Biochemist: The target is a STAS domain-containing protein from an unclassified Amycolatopsis: MARSFKNIDTSGRSSLAVETRHPRPGQALVMVGGEVDLATAPRLADEVNALCRTPHHSVVVDLSGVNFLSVRGIAVLLSLQRHCREASTELSLIFSPAVRRILERLDSSEFFATSELLRPAPMRTGPSCRA

The starting antibody Fv, with heavy (HC) and light (LC) chains each numbered sequentially: VH: QVQLQESGAELVRPGASVKLSCKASGYTITDYTINWVKQRPGQGLEWIGNINPKDGDTNYNQKFKDKATLTVDKSSNTAYIQLSSPTSEDSAVYYCTRGLTFNIYWGQGTTLTVSA VL: DIQLTQSPALMSASPGEKVTMTCSASSSADVMYWYQQKPRSSPKPWIYLTDNLASGVPARFSGSGSGTSYSLTISSMEAEDAATYYCQQFGPYPITFGGGTKLELK

Computed backbone of the complex, before any changes:
């Protein structure tokens, strides 16, 4: 199993799991599962901020396991996108169907379109995401 | 460039239903949510509700659920608010706005006066 | 529903003074938006997602806060900043606005 996150709360409360891996030098993979809501969005923000303190060539945020995303969760993703653009880091976002629907309902999907669609062919150096 | 052009000022009698319009230009209206906001002199801003123009889905402030009906005509790129059974409490400026999170635009407002 | 209370309702400041106004939520809000409104004009987007300045907003403005307490700050008052400022939340529906803070030039 190449991906694992195990912090999902089985007590019936909303829960969030975030796991960051570095499959190769200069690359980060952030796997997110559960709910990014008012109570959990700060944990996602902490992981994103920690990620941005070190240089990266590329960052992938896998939200395929996310079933809810609050407006604050969207703000965290936009902050990451801004940092990656400034650091010339390639950012890729993978949305679950639930997240895609939320972004469409909140008029926010266009702001992430370049992160899903951008595949810059000549990425030769390892740019960084910085805070 | 994005504009929301609202209909002109309206003077109506109590009970006479009224429909205000908000014509979008510079973008296709189905791309963003349209909100309606009421402002009475001295009472600040109240959100009336919104409509998703793609499928007509609506969310209403409970206060306005029996007062306001929101619709969209995709072919004319125009959103509407219909106010039923107006009273003097409905005299206000009515704004249409576009967007929920980013790239928010406001129309110029329509003054509605309900006279006895 | 989240009720927003802005304080103070009315304030004045001289050019160059630091201005801080607050927006208190009846329960935790997700983020906060701010609008500037001048007489006979529609409200203008000013700050979005708590701390991001809308396009064209001068750098002397800032937003901050979380949970139930949010603020808008002007680091150095200028004459053109005299206006009414409204906070607005959107996390769960319904969207709600604060009652406004009127800022006057002293």
């Amino acid at each position: 199993m190449a991906r694992s996150f195990k912090n999902i709360d089985t007590s019936g409360r909303s829960s969030l799991a975030v796991e960051t891996r570095h499959p190769r030098p200069g690359q980060a993979l952030v796997m997110v599962g559960g709910e990014v809501d008012l109570a959990t969005a700060p944990r996602l923000a902490d992981e994103v901020n920690a990620l941005c303190r070190t240089p990266h060539h590329s960052v992938v945020v896998d939200l395929s396991g996310v079933n809810f995303l609050s407006v604050r969760g969207i703000a965290v993703l936009l902050s990451l996108q801004r940092h990656c653009r400034e650091a010339s880091t390639e950012l890729s976002l993978i949305f679950s169907p639930a997240v895609r629907r939320i972004l469409e309902r909140l008029d926010s999907s266009e702001f992430f379109a370049t992160s899903e669609l951008l595949r810059p062919a000549p990425m030769r150096t390892g740019p960084s995401c910085r805070a | 460039q994005v504009q929301l052009q609202e209909s002109g000022a309206e003077l109506v009698r109590p009970g006479a239903s009224v429909k205000l319009s908000c014509k979008a230009s510079g973008y296709t209206i189905t791309d963003y949510t349209i909100n309606w906001v009421k402002q009475r002199p001295g009472q600040g801003l109240e959100w009336i509700g919104n409509i998703n123009p793609k499928d007509g889905d609506t969310n209403y402030n409970q206060k306005f659920k029996d007062k306001a009906t929101l619709t969209v005509d995709k072919s004319s790129n125009t959103a509407y608010i219909q106010l039923s059974s107006p009273t003097s409490e409905d005299s206000a400026v009515y704004y249409c706005t576009r967007g929920l999170t980013f790239n928010i635009y406001w129309g110029q407002g329509t003054t509605l006066t309900v006279s006895a | 529903d989240i009720q927003l209370t802005q304080s103070p309702a009315l304030m004045s400041a001289s050019p160059g003074e630091k201005v801080t106004m607050t927006c208190s939520a009846s329960s935790s809000a997700d983020v906060m938006y701010w609008y500037q409104q001048k007489p006979r004009s529609s409200p203008k987007p000013w700050i979005y997602l708590t701390d991001n300045l809308a396009s064209g907003v001068p750098a002397r403005f800032s937003g901050s806060g979380s949970g139930t307490s949010y603020s808008l700050t002007i680091s150095s008052m200028e004459a053109e900043d005299a206006a009414t400022y409204y906070c607005q939340q959107f996390g769960p529906y319904p969207i709600t606005f604060g009652g406004g803070t009127k800022l006057e030039l002293k």

Structural biologist: All structures and binding effects here are computed predictions, not experimental findings.

Biochemist: The first step is HC Tyr32Lys/Leu100Phe/Thr101Asn with LC Asp30Tyr. The old HC residues contact target Leu106, Asp107, Ser108 and Glu110, while LC Asp30 hydrogen-bonds to the backbone of target Val71 and Arg72. Assume these changes are introduced. Is binding predicted to drop?

Structural biologist: Yes, sharply. No reliable pose emerges. Several hydrogen-bonding side chains go at once, so none can be singled out.

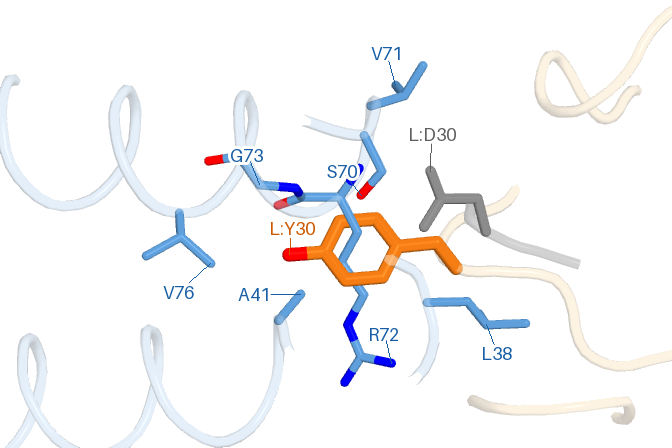
LC Asp30Tyr overlaid near target Ser70, Val71 and Arg72, with the old side chain gray, the new orange and the target blue. In every panel, a dashed line is a polar contact in that particular model; some don't hold up in repeat predictions, and the text doesn't count them.

Biochemist: Next is HC Tyr32Arg/Leu100Trp with LC Asp30Gln/Tyr33Ile. HC Tyr32 contacts target Asp107 and Glu110, HC Leu100 rests on target Leu106, and both LC residues reach target Val71. True or false: predicted binding changes very little.

Structural biologist: False; it deteriorates greatly, with no dependable pose. Tryptophan may be too bulky, or the lost LC charge may matter, but the effects are inseparable.

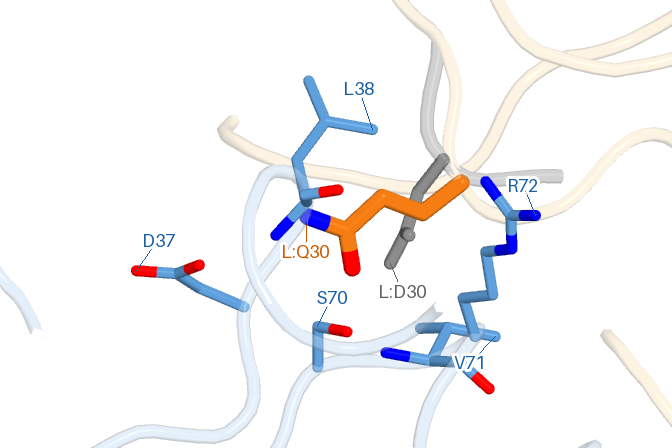
LC Asp30Gln overlaid near target Leu38, Ser70, Val71 and Arg72.

Biochemist: LC Ser28, in CDR-L1, grazes target Leu38. Would LC Ser28Phe be a stronger or weaker candidate?

Structural biologist: Much weaker, the prediction suggests, and the pose becomes uncertain. So faint an original contact doesn't explain that; perhaps the loop cannot accommodate a ring.

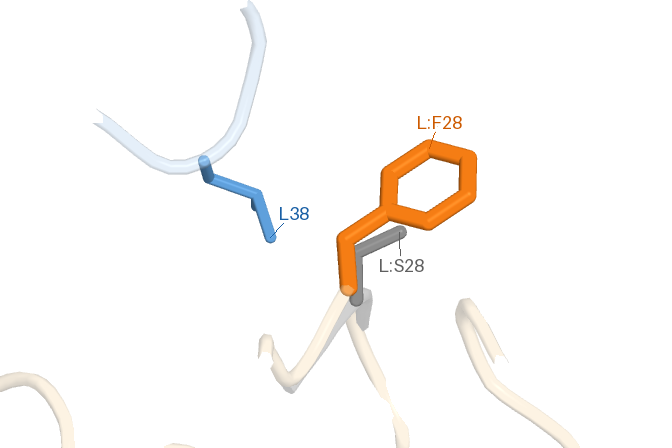
LC Ser28Phe overlaid beside target Leu38.

Biochemist: Take HC Tyr32Gln/Gly99Arg with LC Ser28Asp. HC Tyr32 lies against target Asp107, which HC Gly99 just brushes, and LC Ser28 skims target Leu38. What is the predicted impact on binding strength?

Structural biologist: It decreases greatly, leaving no trustworthy pose. Arginine might seem suited to this acidic patch, but replacing glycine could crowd CDR-H3. The other changes could equally be responsible.

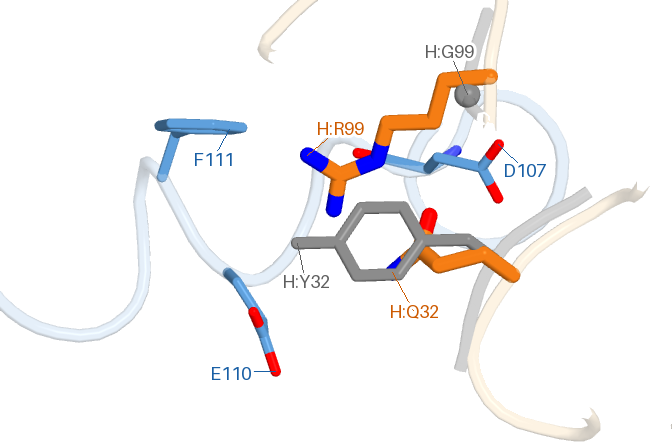
HC Tyr32Gln/Gly99Arg overlaid near target Asp107, Glu110 and Phe111.

Biochemist: Now HC Tyr32Lys/Leu100Asp with LC Val31Ile/Leu49Phe. The HC pair touches target Leu106, Asp107 and Glu110; LC Val31 meets target Val71 and Arg72, and LC Leu49 meets target Ala75. Is recognition predicted to improve?

Structural biologist: No, it worsens severely, without a credible pose. A charge beside target Leu106 could be costly, as could extra bulk against the helix. The starting design remains the incumbent.

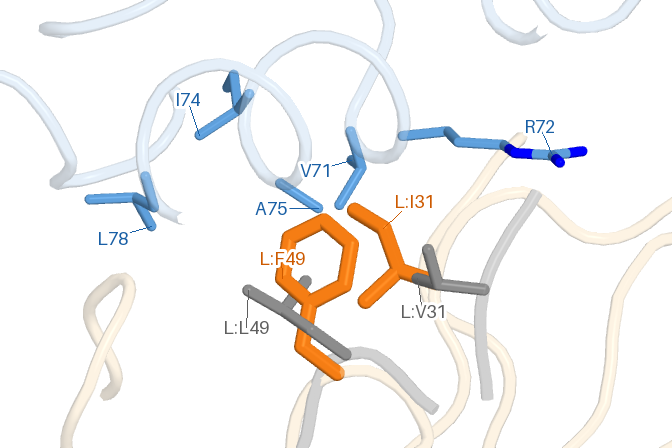
LC Val31Ile/Leu49Phe overlaid near target Val71, Arg72 and Ala75.

Biochemist: Suppose we introduce HC Asp31Glu/Tyr32His/Phe102Arg/Asn103Arg. The first two touch target Asp107, with Tyr32 also bonding to target Glu110. HC Phe102 nestles against target Ile74, Leu78, Ser108 and Phe111, and HC Asn103 meets that same Phe111. Is binding predicted to drop?

Structural biologist: Yes, it is. HC Arg103 forms a salt bridge with target Glu110. HC His32 hydrogen-bonds to target Asp107, while HC Thr33 loses a bond there. HC Arg102 retains only target Phe111, so the new polar contacts probably cannot repay the lost hydrophobic packing.

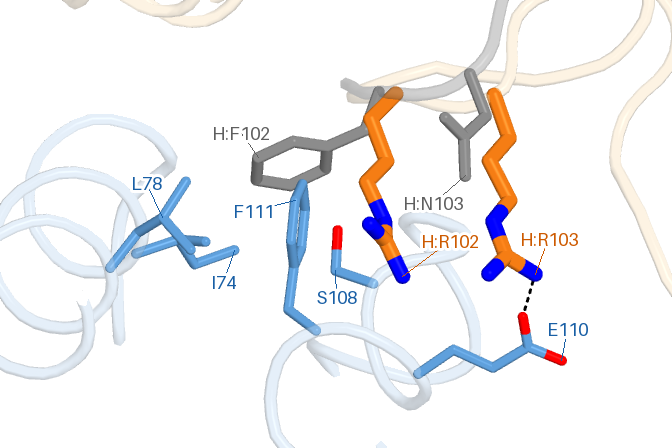
HC Phe102Arg/Asn103Arg with target Ile74, Leu78, Glu110 and Phe111.

Biochemist: HC Asn52, in CDR-H2, hardly reaches target Arg105. True or false: HC Asn52Tyr changes predicted binding very little.

Structural biologist: False; it improves. The tyrosine lies against target Glu104 and Arg105 and hydrogen-bonds to the glutamate, which also gains a salt bridge from HC Lys54. The longer, aromatic side chain apparently spans a gap that asparagine leaves open. This becomes the incumbent.

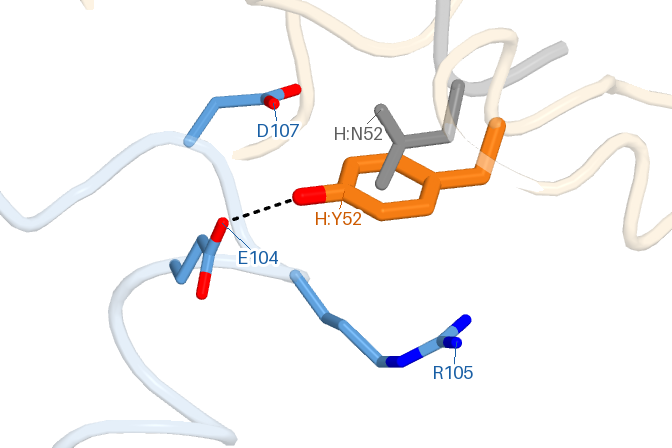
HC Asn52Tyr with target Glu104, Arg105 and Asp107.

Biochemist: LC Pro94, in CDR-L3, has no lasting target contact. Would LC Pro94Tyr make a stronger or weaker candidate?

Structural biologist: Far weaker, by prediction, with no settled pose. Contacts offer no explanation, though proline's rigid backbone may hold the loop in shape.

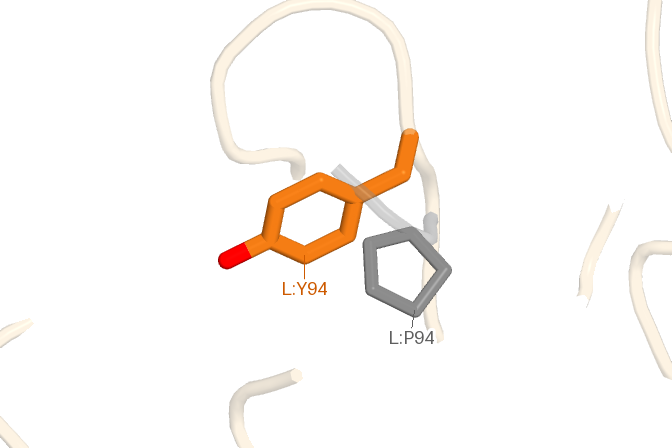
LC Pro94Tyr overlaid on the earlier pose, with no target residue close enough to draw.

Biochemist: Consider HC Thr33Ser with LC Ala54Glu/Ile95Leu. HC Thr33 hydrogen-bonds to target Asp107 through backbone and side chain; neither LC residue has a steady contact. What happens to predicted binding strength?

Structural biologist: It increases, giving a new incumbent. Serine keeps the hydroxyl and the same bonds. The changed LC residues stay off the target, but LC Tyr48 gains a hydrogen bond to target Arg82. The benefit may be indirect, and no single change can claim it.

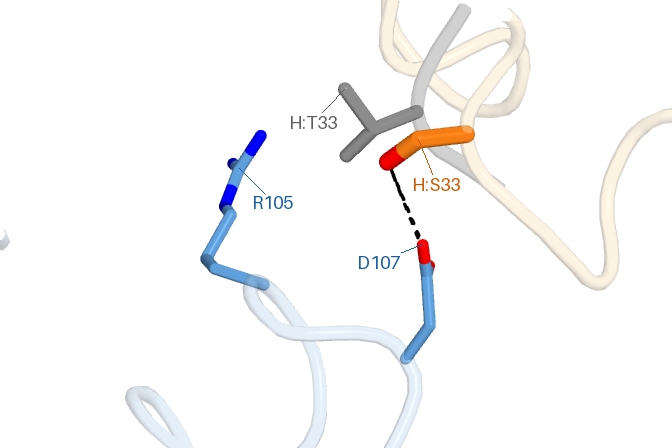
HC Thr33Ser with target Arg105 and Asp107.

Biochemist: LC Pro92 makes no persistent contact. Does LC Pro92Met confer better predicted recognition?

Structural biologist: No; recognition is about the same. Methionine finds no steady partner either, so this proline seems dispensable. The incumbent stays.

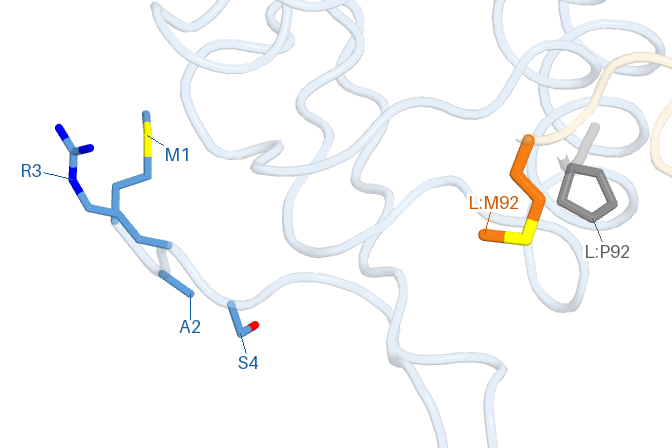
LC Pro92Met near target Met1, Ala2, Arg3 and Ser4.

Biochemist: Assume HC Tyr52Asn/Asn103Ile with LC Asp30Tyr/Asn52Leu. HC Tyr52 engages target Glu104 and Arg105, while HC Asn103 now lacks a steady contact. LC Asp30 bonds to target Ser70, Val71 and Arg72, and LC Asn52 to target Arg82. Is binding predicted to drop?

Structural biologist: Yes, steeply, and no convincing pose remains. Undoing the helpful HC tyrosine while removing polar LC partners plausibly weakens both sides of the interface.

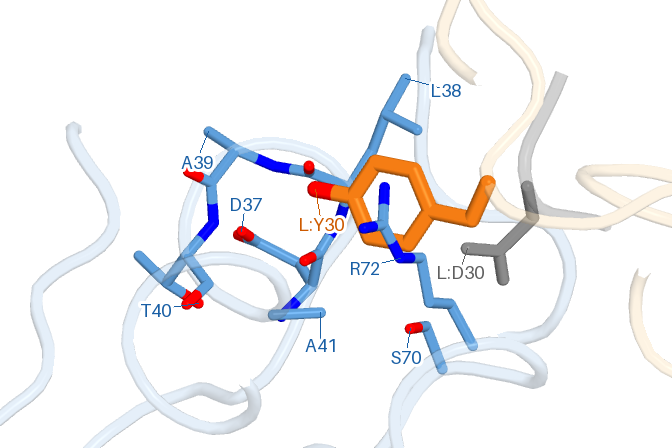
LC Asp30Tyr overlaid near target Leu38, Ser70 and Arg72.

Biochemist: Now LC Asp30Val alone, replacing the aspartate that bonds to target Ser70 and the Val71 and Arg72 backbone. True or false: predicted binding barely changes.

Structural biologist: False; it deteriorates badly. Valine keeps only a bond from its own backbone to target Arg72, and LC Tyr48 loses target Arg82. Backbone NH groups at the start of a helix welcome a carboxylate, which valine cannot supply. That may also contribute to the earlier losses with tyrosine and glutamine here.

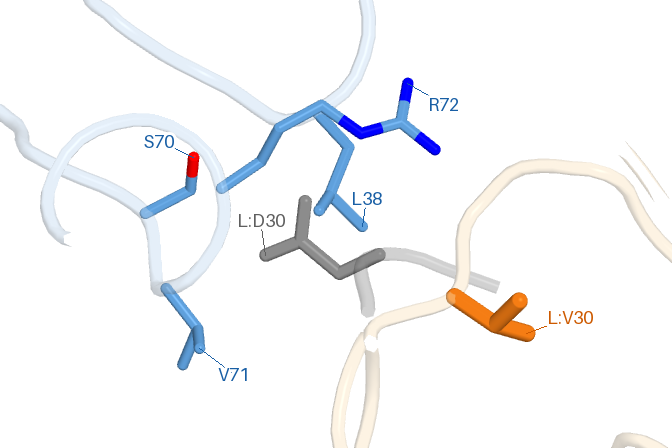
LC Asp30Val with target Leu38, Ser70, Val71 and Arg72.

Biochemist: Next comes HC Leu100Phe with LC Ala29Ile/Asp30Leu/Asn52Tyr. HC Leu100 contacts target Leu106 and Asp107, LC Ala29 brushes target Leu38, LC Asp30 holds the helix start, and LC Asn52 bonds to target Arg82. Stronger or weaker?

Structural biologist: Much weaker in the model, and the pose shifts. LC Leu30 settles against target Leu38, LC Ile29 and Tyr52 have no stable partners, and HC Phe100 only skims target Asp107. Despite some new contacts elsewhere, HC Tyr52 loses target Glu104 and HC Thr101 loses target Ser108. Greasy contacts seem a poor substitute for the polar anchors.

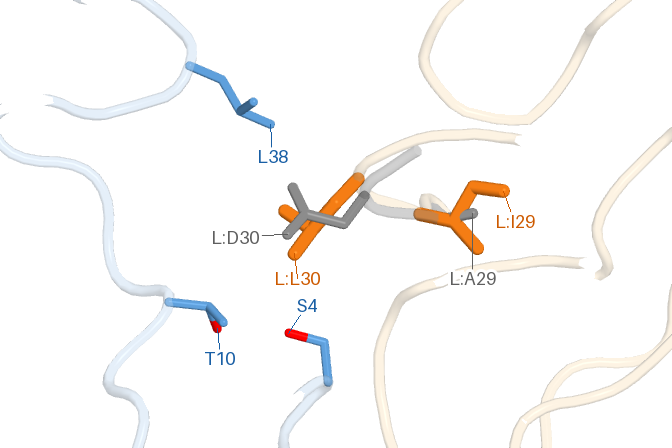
LC Ala29Ile/Asp30Leu near target Ser4, Thr10 and Leu38, with the old binder laid onto the new pose.

Biochemist: Take LC Asp30Glu/Asp51Asn/Phe90Leu/Pro92Met. LC Asp30 bonds around target Ser70 to Arg72, LC Phe90 rests on target Val71 and Leu106, and the other two have no regular contact. What is the predicted impact?

Structural biologist: Binding strength increases, and this becomes the incumbent. LC Glu30 keeps the carboxylate, bonding to target Ser70 and the Arg72 backbone while reaching Leu38. LC Leu90 trades target Leu106 for Phe5, which LC Tyr93 also meets. LC Met92 grazes target Phe5 and Ile8, and LC Asn51 grazes target Arg82, though HC Tyr52 loses target Glu104. Packing around target Phe5 may help, but the credit belongs to the set.

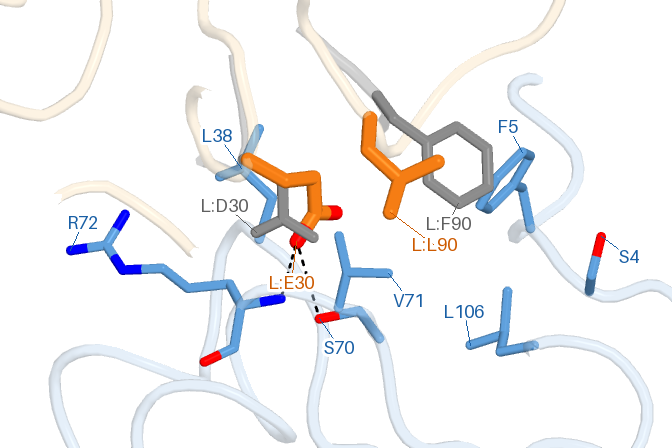
LC Asp30Glu/Phe90Leu with target Phe5, Leu38, Ser70, Val71 and Arg72.

Biochemist: HC Asp57 forms a salt bridge with target Arg105. Does HC Asp57Leu improve predicted recognition?

Structural biologist: No; it stays about level. Leucine lies against the arginine instead, and HC Asp55 presumably still satisfies the charge. The incumbent is kept.

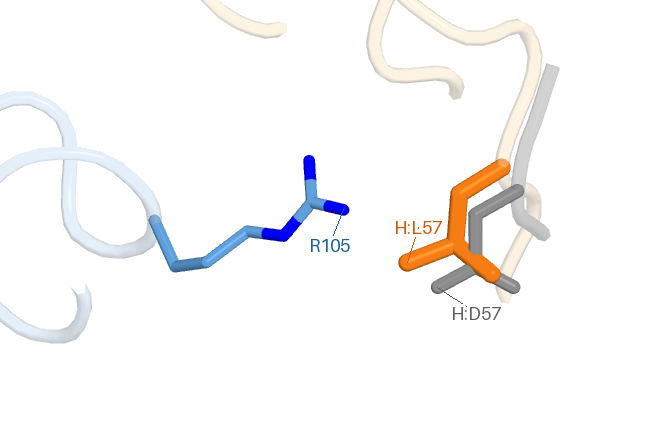
HC Asp57Leu with target Arg105.

Biochemist: Which design is best overall?

Structural biologist: The one carrying HC Thr33Ser/Asn52Tyr and LC Asp30Glu/Asp51Asn/Ala54Glu/Phe90Leu/Pro92Met/Ile95Leu. It has a confidently modelled interface and is predicted to bind far better than the start: VH: QVQLQESGAELVRPGASVKLSCKASGYTITDYSINWVKQRPGQGLEWIGNIYPKDGDTNYNQKFKDKATLTVDKSSNTAYIQLSSPTSEDSAVYYCTRGLTFNIYWGQGTTLTVSA VL: DIQLTQSPALMSASPGEKVTMTCSASSSAEVMYWYQQKPRSSPKPWIYLTNNLESGVPARFSGSGSGTSYSLTISSMEAEDAATYYCQQLGMYPLTFGGGTKLELK

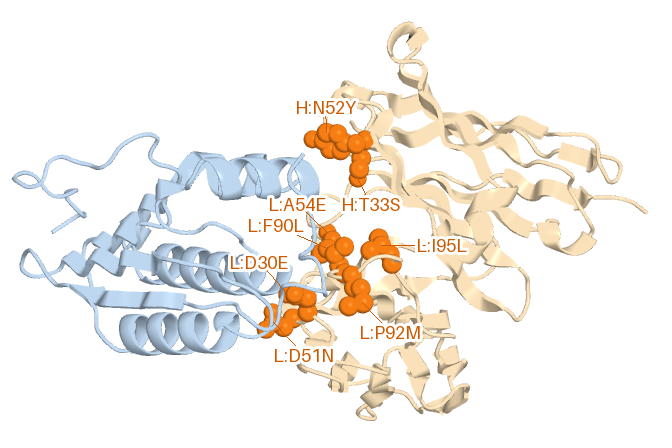
The final complex, with the target pale blue, the binder pale orange and the changed side chains as orange spheres.

Biochemist: What does this target want from a binder?

Structural biologist: The predictions favor a carboxylate at LC 30, facing target Ser70 and Arg72, and tyrosine at HC 52 against target Arg105, with HC Lys54 and Asp55 pairing with target Glu104 and Arg105. A small hydroxyl side chain at HC 33 suits target Asp107.

They also favor keeping HC Phe102 on the hydrophobic patch of target Ile74, Leu78 and Phe111, along with HC Tyr32, Leu100 and Thr101 around target Leu106 to Glu110, although these were only changed in groups. In the best design, LC Leu90, Tyr93 and Leu95 cover target Phe5, and LC Asn52 bonds to target Arg82.

They disfavor hydrophobic residues at LC 30, phenylalanine at LC 28, tyrosine in place of LC Pro94 and, less certainly, a charge at HC 102.